Fitting a nanobody to a TrmB N-terminal domain

An extended strand rich in charged residues, lying beside helices with exposed hydrophobic groups, asks a binder to handle two kinds of chemistry at once. That was the problem posed by this site on a Bacillota protein containing the N-terminal domain of the transcription regulator TrmB. All structures and binding effects described here were computed, not measured in a laboratory.

Target sequence: METEKDVSLNRLEFMILDTLNYGKCLDQYHSMTITELMEQNEGAALGIRGTVYRKLKKLVKAGYIAKGCIDNHADTFYLLNKGVAVVKGEEK

Starting nanobody: EVQLVESGGGLVQPGRSLTLSCAASGFPVSIFEVGWYRQAPGKQRELVALILGDNPDYADSVKGRFTISRDNAKNSIYLQMNSLRPEDTALYYCAKGDHIFVDDRLRIKFYWGQGTQVTVSS

Computed backbone of the complex, before any changes:
């Protein structure tokens, strides 16, 4: 039996969530700046900083991630449950 | 062709144990995320446990009581259920999820077995 779930995210947005999950960024104290996100050892570039920032704003607004504690005047980001569910491929 | 076949369900008393098995074919369980979901009558299907590589993950309601494991040689996964409670009564499904992209949009495709019934009652 097969089912499908359509998620309104593109590949870059998924890669951002996947990177946060790999870094175990799951609460306001365990979070990444945009610089840290772009420096993670992924092999594939996330693109340019401006594009990544726009995707982070979209993901915050859509409830996949939240802003964490400020790190040296920079915003940080961490996964919410909605983001974890997408990365793990959970049906909900 | 992906196939998942669950077995090992039954009627057990509260506090007892049960082991579920899932035989997979069409893909290697060793490199894909596979797991167990359950659905009680009138409720939504919910995640019970997942395993990817050596990394298990559990729903809060079953942590410490259930253990997921994998046997790569048999291409199978297992769910050891201890300290069973009436609220664990459900149809248990083995599942595989794939992240696919169609026209740069994420779809999560799920493959399900037929399920095995677990009933916990006096």
């Amino acid at each position: 039996m097969e089912t499908e779930k359509d998620v309104s995210l593109n590949r870059l947005e998924f890669m951002i969530l996947d990177t946060l999950n790999y870094g175990k960024c799951l609460d306001q104290y365990h979070s990444m700046t945009i610089t840290e996100l772009m420096e993670q050892n992924e092999g594939a570039a996330l693109g340019i900083r401006g594009t990544v920032y726009r995707k982070l704003k979209k993901l915050v607004k859509a409830g996949y991630i939240a802003k964490g504690c400020i790190d040296n005047h920079a915003d940080t980001f961490y996964l919410l449950n909605k983001g974890v569910a997408v990365v793990k491929g959970e049906e909900k | 062709e992906v196939q998942l076949v669950e077995s090992g369900g039954g009627l057990v008393q509260p506090g007892r144990s049960l082991t579920l098995s899932c035989a997979a074919s069409g893909f290697p369980v060793s490199i894909f995320e596979v797991g167990w979901y359950r659905q009680a009558p009138g409720k939504q299907r919910e995640l019970v446990a997942l395993i990817l590589g050596d990394n298990p993950d559990y729903a809060d309601s079953v942590k410490g009581r259930f253990t997921i494991s994998r046997d790569n040689a048999k291409n199978s996964i297992y769910l050891q259920m201890n300290s069973l409670r009436p609220e664990d009564t459900a149809l248990y499904y083995c599942a595989k999820g794939d992240h696919i992209f169609v026209d740069d949009r994420l779809r999560i495709k799920f493959y399900w077995g037929q399920g095995t019934q677990v009933t916990v009652s006096s």

Numbering runs sequentially along each chain, not by an antibody scheme, and residues belong to the nanobody unless marked as the target's. Each round altered the best design so far, called the incumbent.

In round 1, the binder bearing K109H was predicted to engage the target far less tightly than the starting design. K109, in CDR3, had lain against target E2 and E4, forming a salt bridge with the former. The variant could not be placed reliably, but a shorter, mostly neutral histidine would plausibly lose that bridge. Lysine stayed.

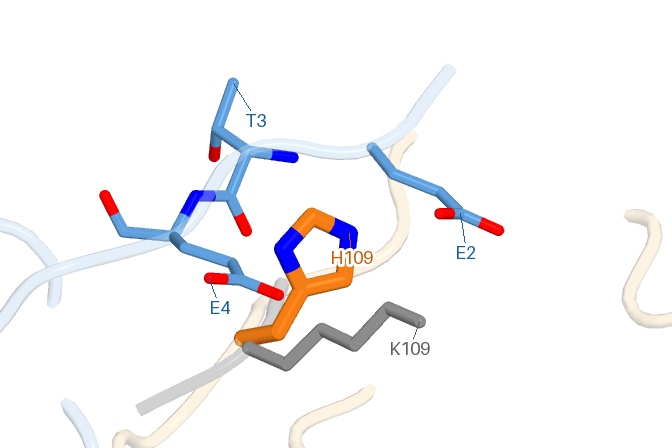
K109H is overlaid on the earlier pose near target E2 and E4, with the old side chain gray, the new one orange and target residues blue. Dashes in these pictures mark polar contacts in a single prediction; the text counts only contacts that most of the models share.

Round 2's L50Y+F110K+Y111W variant was expected to bind more avidly than the incumbent. Y50 in CDR2 still touched target K88, and W111 in CDR3 still touched target E2. K110 kept the backbone bond to target T3 and added a hydrogen bond to the backbone of target G89, but gave up packing against target E90 and E91. Elsewhere, R107 replaced R105 as the salt-bridge partner of target D6, and R45 lost its bridge to target E91. No single change could be credited, and all three were carried forward.

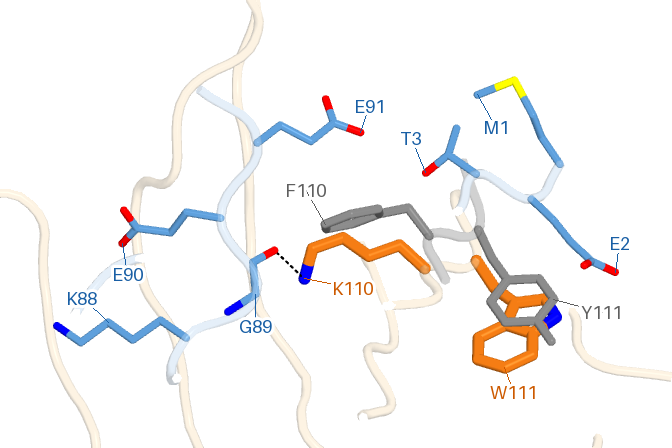
F110K and Y111W are shown with target E2, T3 and G89 to E91.

In round 3, the modelled affinity of R105V came out behind the incumbent's. This CDR3 arginine had only grazed target V7, S8 and L9, and valine made similarly faint contact, so the contacts did not explain the decline. Arginine was retained.

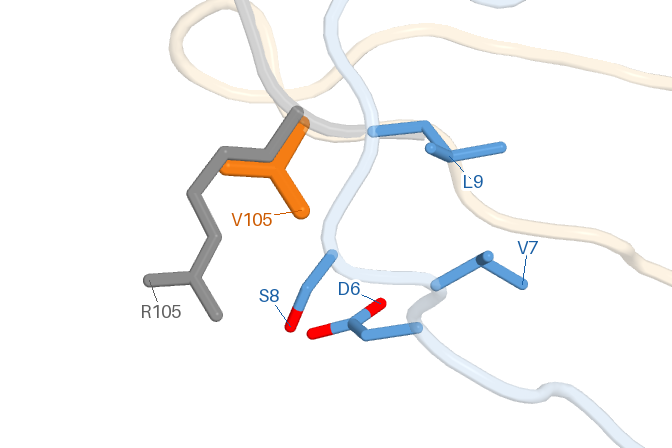
R105V is shown beside target D6 to L9.

When round 4 introduced F32N+Y50L+K110W+W111Y, predicted binding declined sharply. F32, in CDR1, had no lasting contact with the target, while Y50 had met target K88, K110 target T3 and G89, and W111 target E2. With no trustworthy complex to inspect, the loss could not be assigned, and the set was dropped.

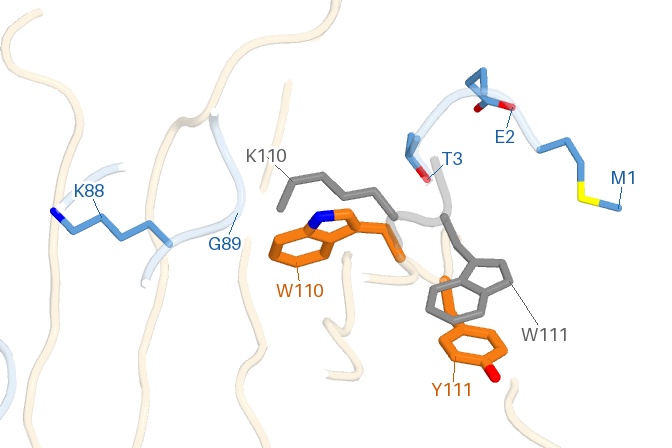
K110W and W111Y appear with target E2, T3 and G89.

According to the prediction in round 5, L106S made the binder much worse at holding the target. L106, in CDR3, had paired its backbone with target V7 and L9 and nestled against both, as well as target F14. The variant's position was uncertain, but small, polar serine probably could not cover this hydrophobic patch. Leucine stayed.

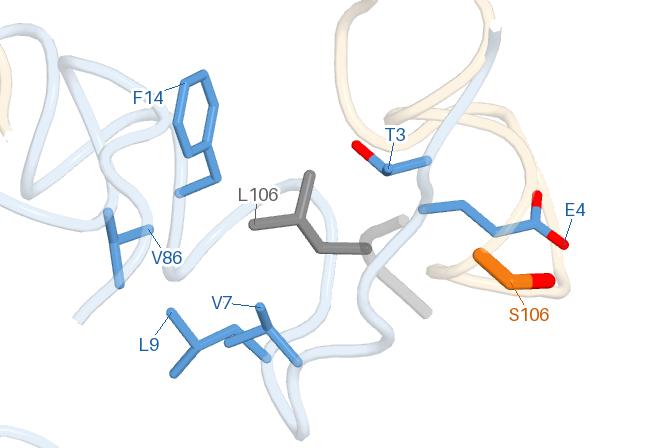
L106S is laid onto the earlier pose near target V7, L9 and F14.

Round 6 tried E33I+I108E+K110N, and the computed interface was far weaker than the incumbent's. E33 in CDR1 had merely brushed target V87, whereas I108 and K110 had paired with the target's strand and touched its G89. No dependable structure emerged. Putting a charge where I108 had met target V7 may have been costly, though that change was not isolated. None was kept.

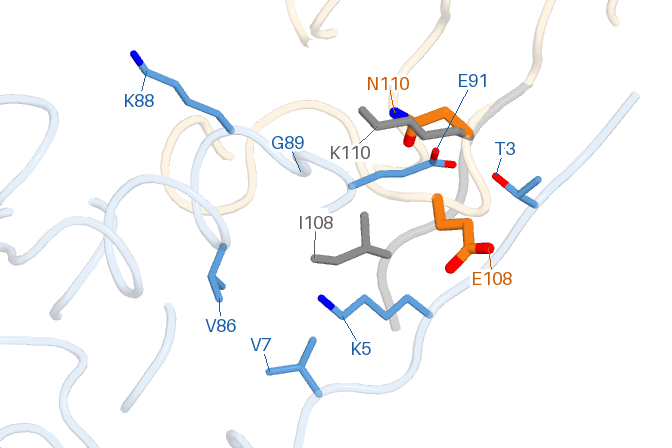
I108E and K110N are overlaid on the earlier pose beside target T3, K5, V7 and G89.

In round 7, the binder bearing F101Y was predicted to grip the target far less tightly. F101, in CDR3, had rested against target N10, R11 and F14. Tyrosine adds only a hydroxyl, so the site may lack room or a partner for that group, although no reliable arrangement was available to confirm this. Phenylalanine remained.

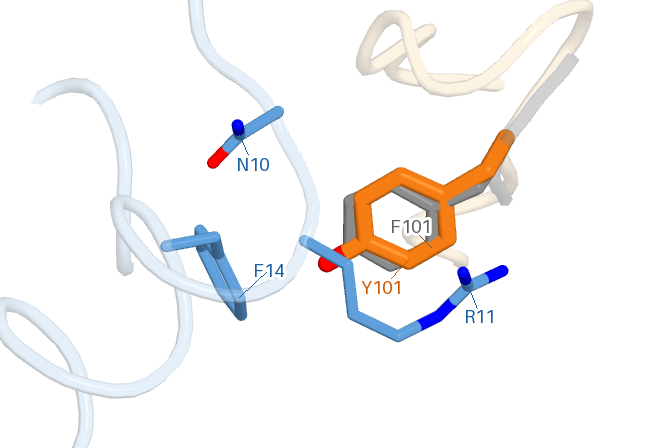
F101Y is shown with target N10, R11 and F14.

Round 8's F101L+L106F+R107N+I108L variant was expected to bind much less avidly. It reshaped three hydrophobic side chains around target V7 and F14 and removed the arginine that bridged to target D6. Either could have hurt, but the binding mode was unresolved. The incumbent stood.

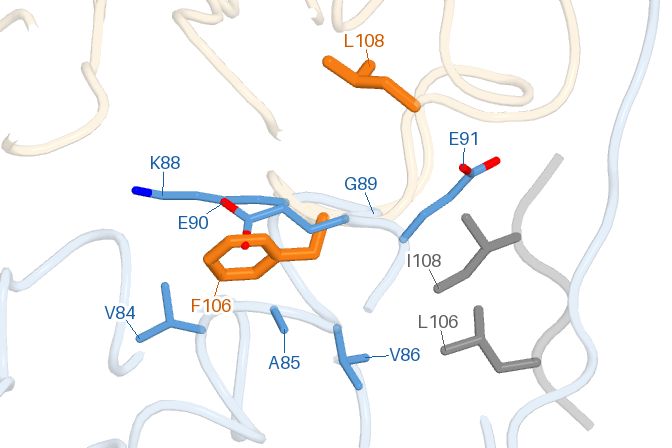
L106F and I108L are laid onto the earlier pose, with target V86, K88 and G89 drawn.

In round 9, the predicted affinity of K110W came out ahead of the incumbent's. Tryptophan preserved the hydrogen bonds to target T3 and G89, and its packing now extended to target E4, K5, E90 and E91. The broad ring probably helped by spanning the target's N-terminal strand and C-terminal tail. Framework Y37 also gained a hydrogen bond to the backbone of target G89. The change was adopted, showing that a losing set, as in round 4, can conceal a useful member.

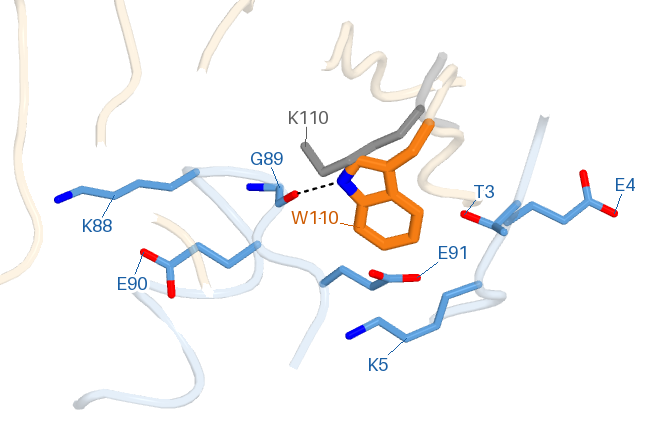
K110W is shown among target T3 to K5 and G89 to E91.

With H99W+R105L+L106T+W110N in round 10, modelled binding fell steeply. H99, in CDR3, had touched target F14 and hydrogen-bonded to the backbone of target V86 and V87. The variant had no clear placement, but enlarging H99 while shrinking L106 and W110 plausibly disturbed several fitted surfaces, and leucine could not replace R105's hydrogen bond to target S8. The set was discarded.

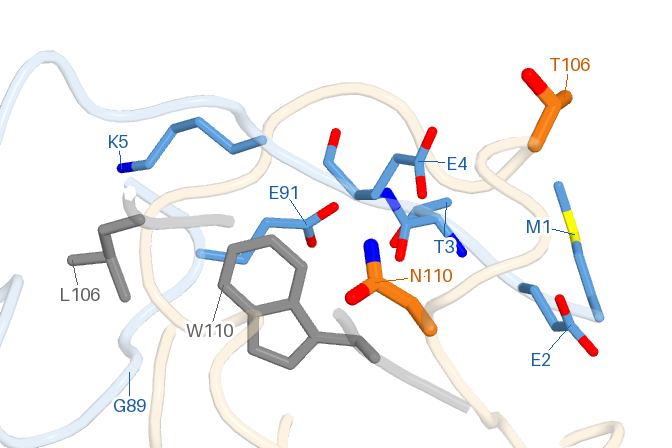
W110N and L106T are overlaid on the earlier pose, with target T3 to K5, G89 and E91 drawn.

In round 11, F101D+R105G+R107H+I108L was predicted to leave the binder far worse at holding the target. Aspartate put a charge where a ring had met target F14, and the arginines that had reached target S8 and D6 were gone. Losing positive charge beside an acidic strand may have contributed, but the new contacts could not be established. Nothing was carried forward.

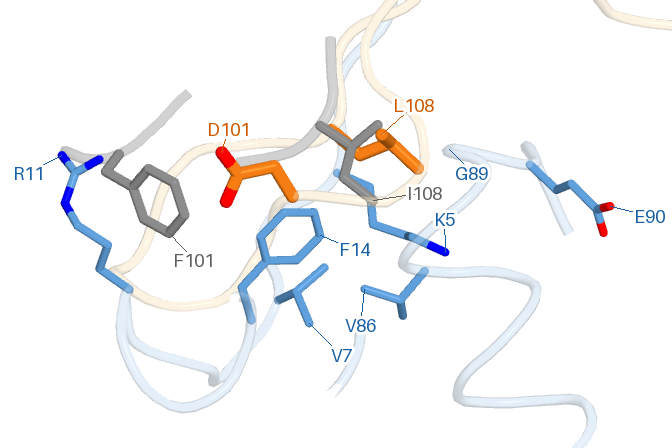
I108L and F101D are laid onto the earlier pose near target V7, R11, F14 and V86.

Round 12 tried F32N+E33R+Y50L+W110Y, and the computed interface was much poorer than the incumbent's. N32, like F32, made no lasting contact. R33 reached target V87 and K88, and L50 still touched the latter. Y110 gained hydrogen bonds to the backbone of target E90 and E91 but lost tryptophan's packing against target E4, K5 and E90. That loss, or an indirect effect of F32N, might have been responsible. The incumbent remained.

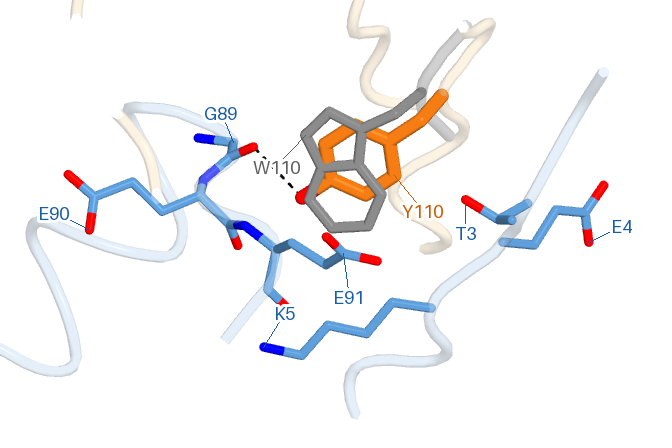
W110Y is shown with target T3 to K5 and G89 to E91.

In round 13, the binder bearing H99F+D104P+L106Y was predicted to engage far less tightly. Phenylalanine could not supply H99's hydrogen bonds, proline removed the CDR3 side chain that bonded to the backbone of target R11, and tyrosine added bulk near target V7 and F14. All were plausible costs, inseparable without a credible complex. None was kept.

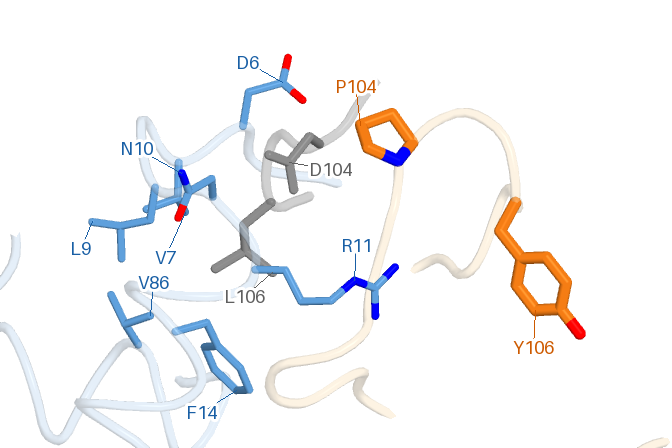
L106Y and D104P are overlaid on the earlier pose near target V7, N10, R11 and F14.

Round 14's D104N+W110S+W111K variant was expected to bind far less avidly. D104 had contacted target N10 and R11, and W111 target E2. Serine seemed too small to reproduce W110's reach from strand to tail, though the geometry was uncertain and the other changes may have mattered. The set was rejected.

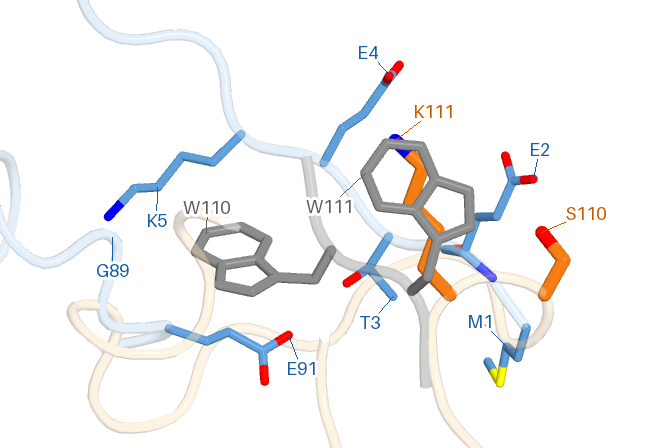
W110S and W111K are laid onto the earlier pose beside target E2 to K5, G89 and E91.

In round 15, the modelled affinity of G97L came out far ahead. Glycine at this CDR3 position had made no stable contact, whereas leucine settled against target G89, probably filling an empty space. Framework Q44 and L47 gained contacts with target K92 and K88 respectively, while I108 left target G89 and K109 stopped packing against target E2. L97 joined the incumbent.

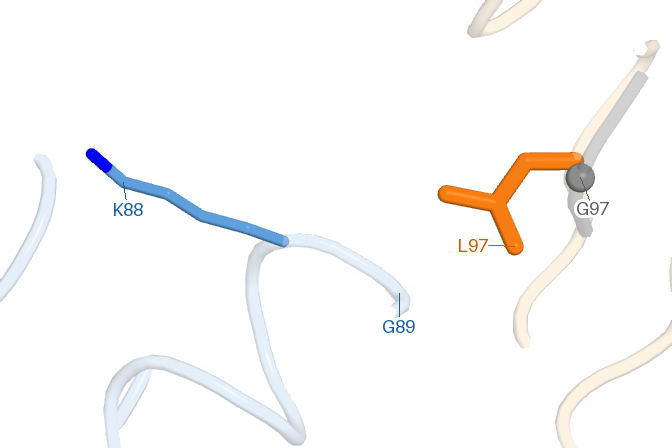
G97L is shown beside target K88 and G89.

When round 16 introduced I108W, predicted binding dropped heavily. I108 had paired its backbone with target K5 and tucked its side chain against target V7 and V86. No convincing fit was found, and tryptophan was probably too bulky for that space. Isoleucine stayed.

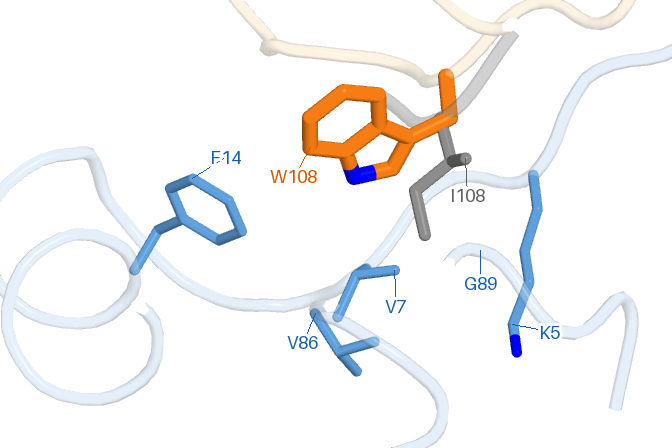
I108W is overlaid on the earlier pose near target K5, V7 and V86.

According to the prediction in round 17, E33R+Y50L+P56E+W111Y made the binder better at holding the target. Positions 33 and 56 had lacked stable contacts. Now R33 formed a salt bridge with target D18, and the backbone of E56 in CDR2 hydrogen-bonded to target K24. Neighbouring N55 engaged target Y22 and K24. L50 still touched target K88, and Y111 lay against target E2 without tryptophan's hydrogen bond. The wider footprint may explain the gain, though no change was isolated. All four were kept.

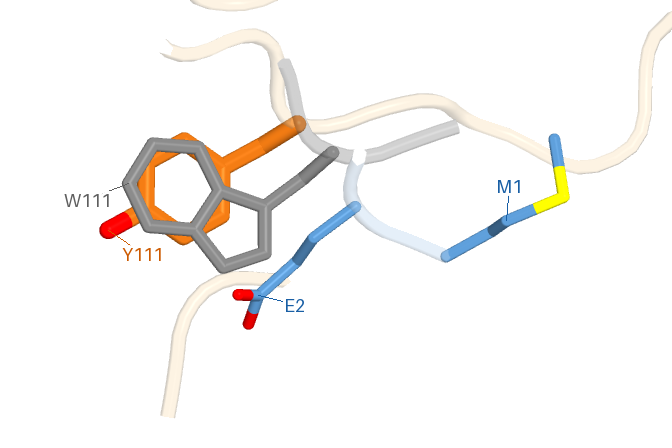
W111Y is shown with target M1 and E2.

That variant was the best overall. It differed from the start by E33R+P56E+G97L+F110W, positions 50 and 111 having reverted, and was predicted to bind far better, with a confidently modelled interface.

Final nanobody: EVQLVESGGGLVQPGRSLTLSCAASGFPVSIFRVGWYRQAPGKQRELVALILGDNEDYADSVKGRFTISRDNAKNSIYLQMNSLRPEDTALYYCAKLDHIFVDDRLRIKWYWGQGTQVTVSS

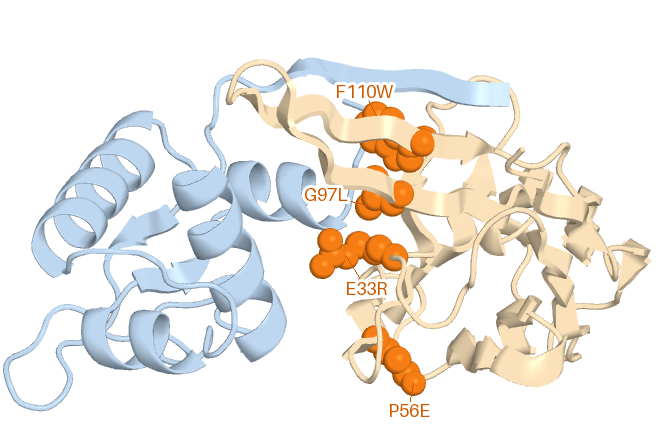
The final complex shows the target in pale blue and the binder in pale orange, with side chains that differ from the start as orange spheres.

The predictions favored a binder that paired its backbone with the target's N-terminal stretch through positions 106, 108, 110 and 112. Around that pairing they preferred closely fitted hydrophobic side chains: phenylalanine at 101, leucine at 106 and isoleucine at 108, with leucine at 97 and tryptophan at 110 against target G89. Lysine at 109 suited the acidic strand, and arginine outperformed valine at 105. H99, R107, and the combination of R33 with E56 also made contacts in the best design, but were tested only in groups.

The predictions disfavored histidine at 109, a small polar residue at 106, an added hydroxyl at 101 and a large ring at 108. F32N also warranted caution, since it appeared only in losing sets despite making no lasting contact. Extra bulk appeared to help near the target's C-terminal tail, but not in the patch around target V7 and F14.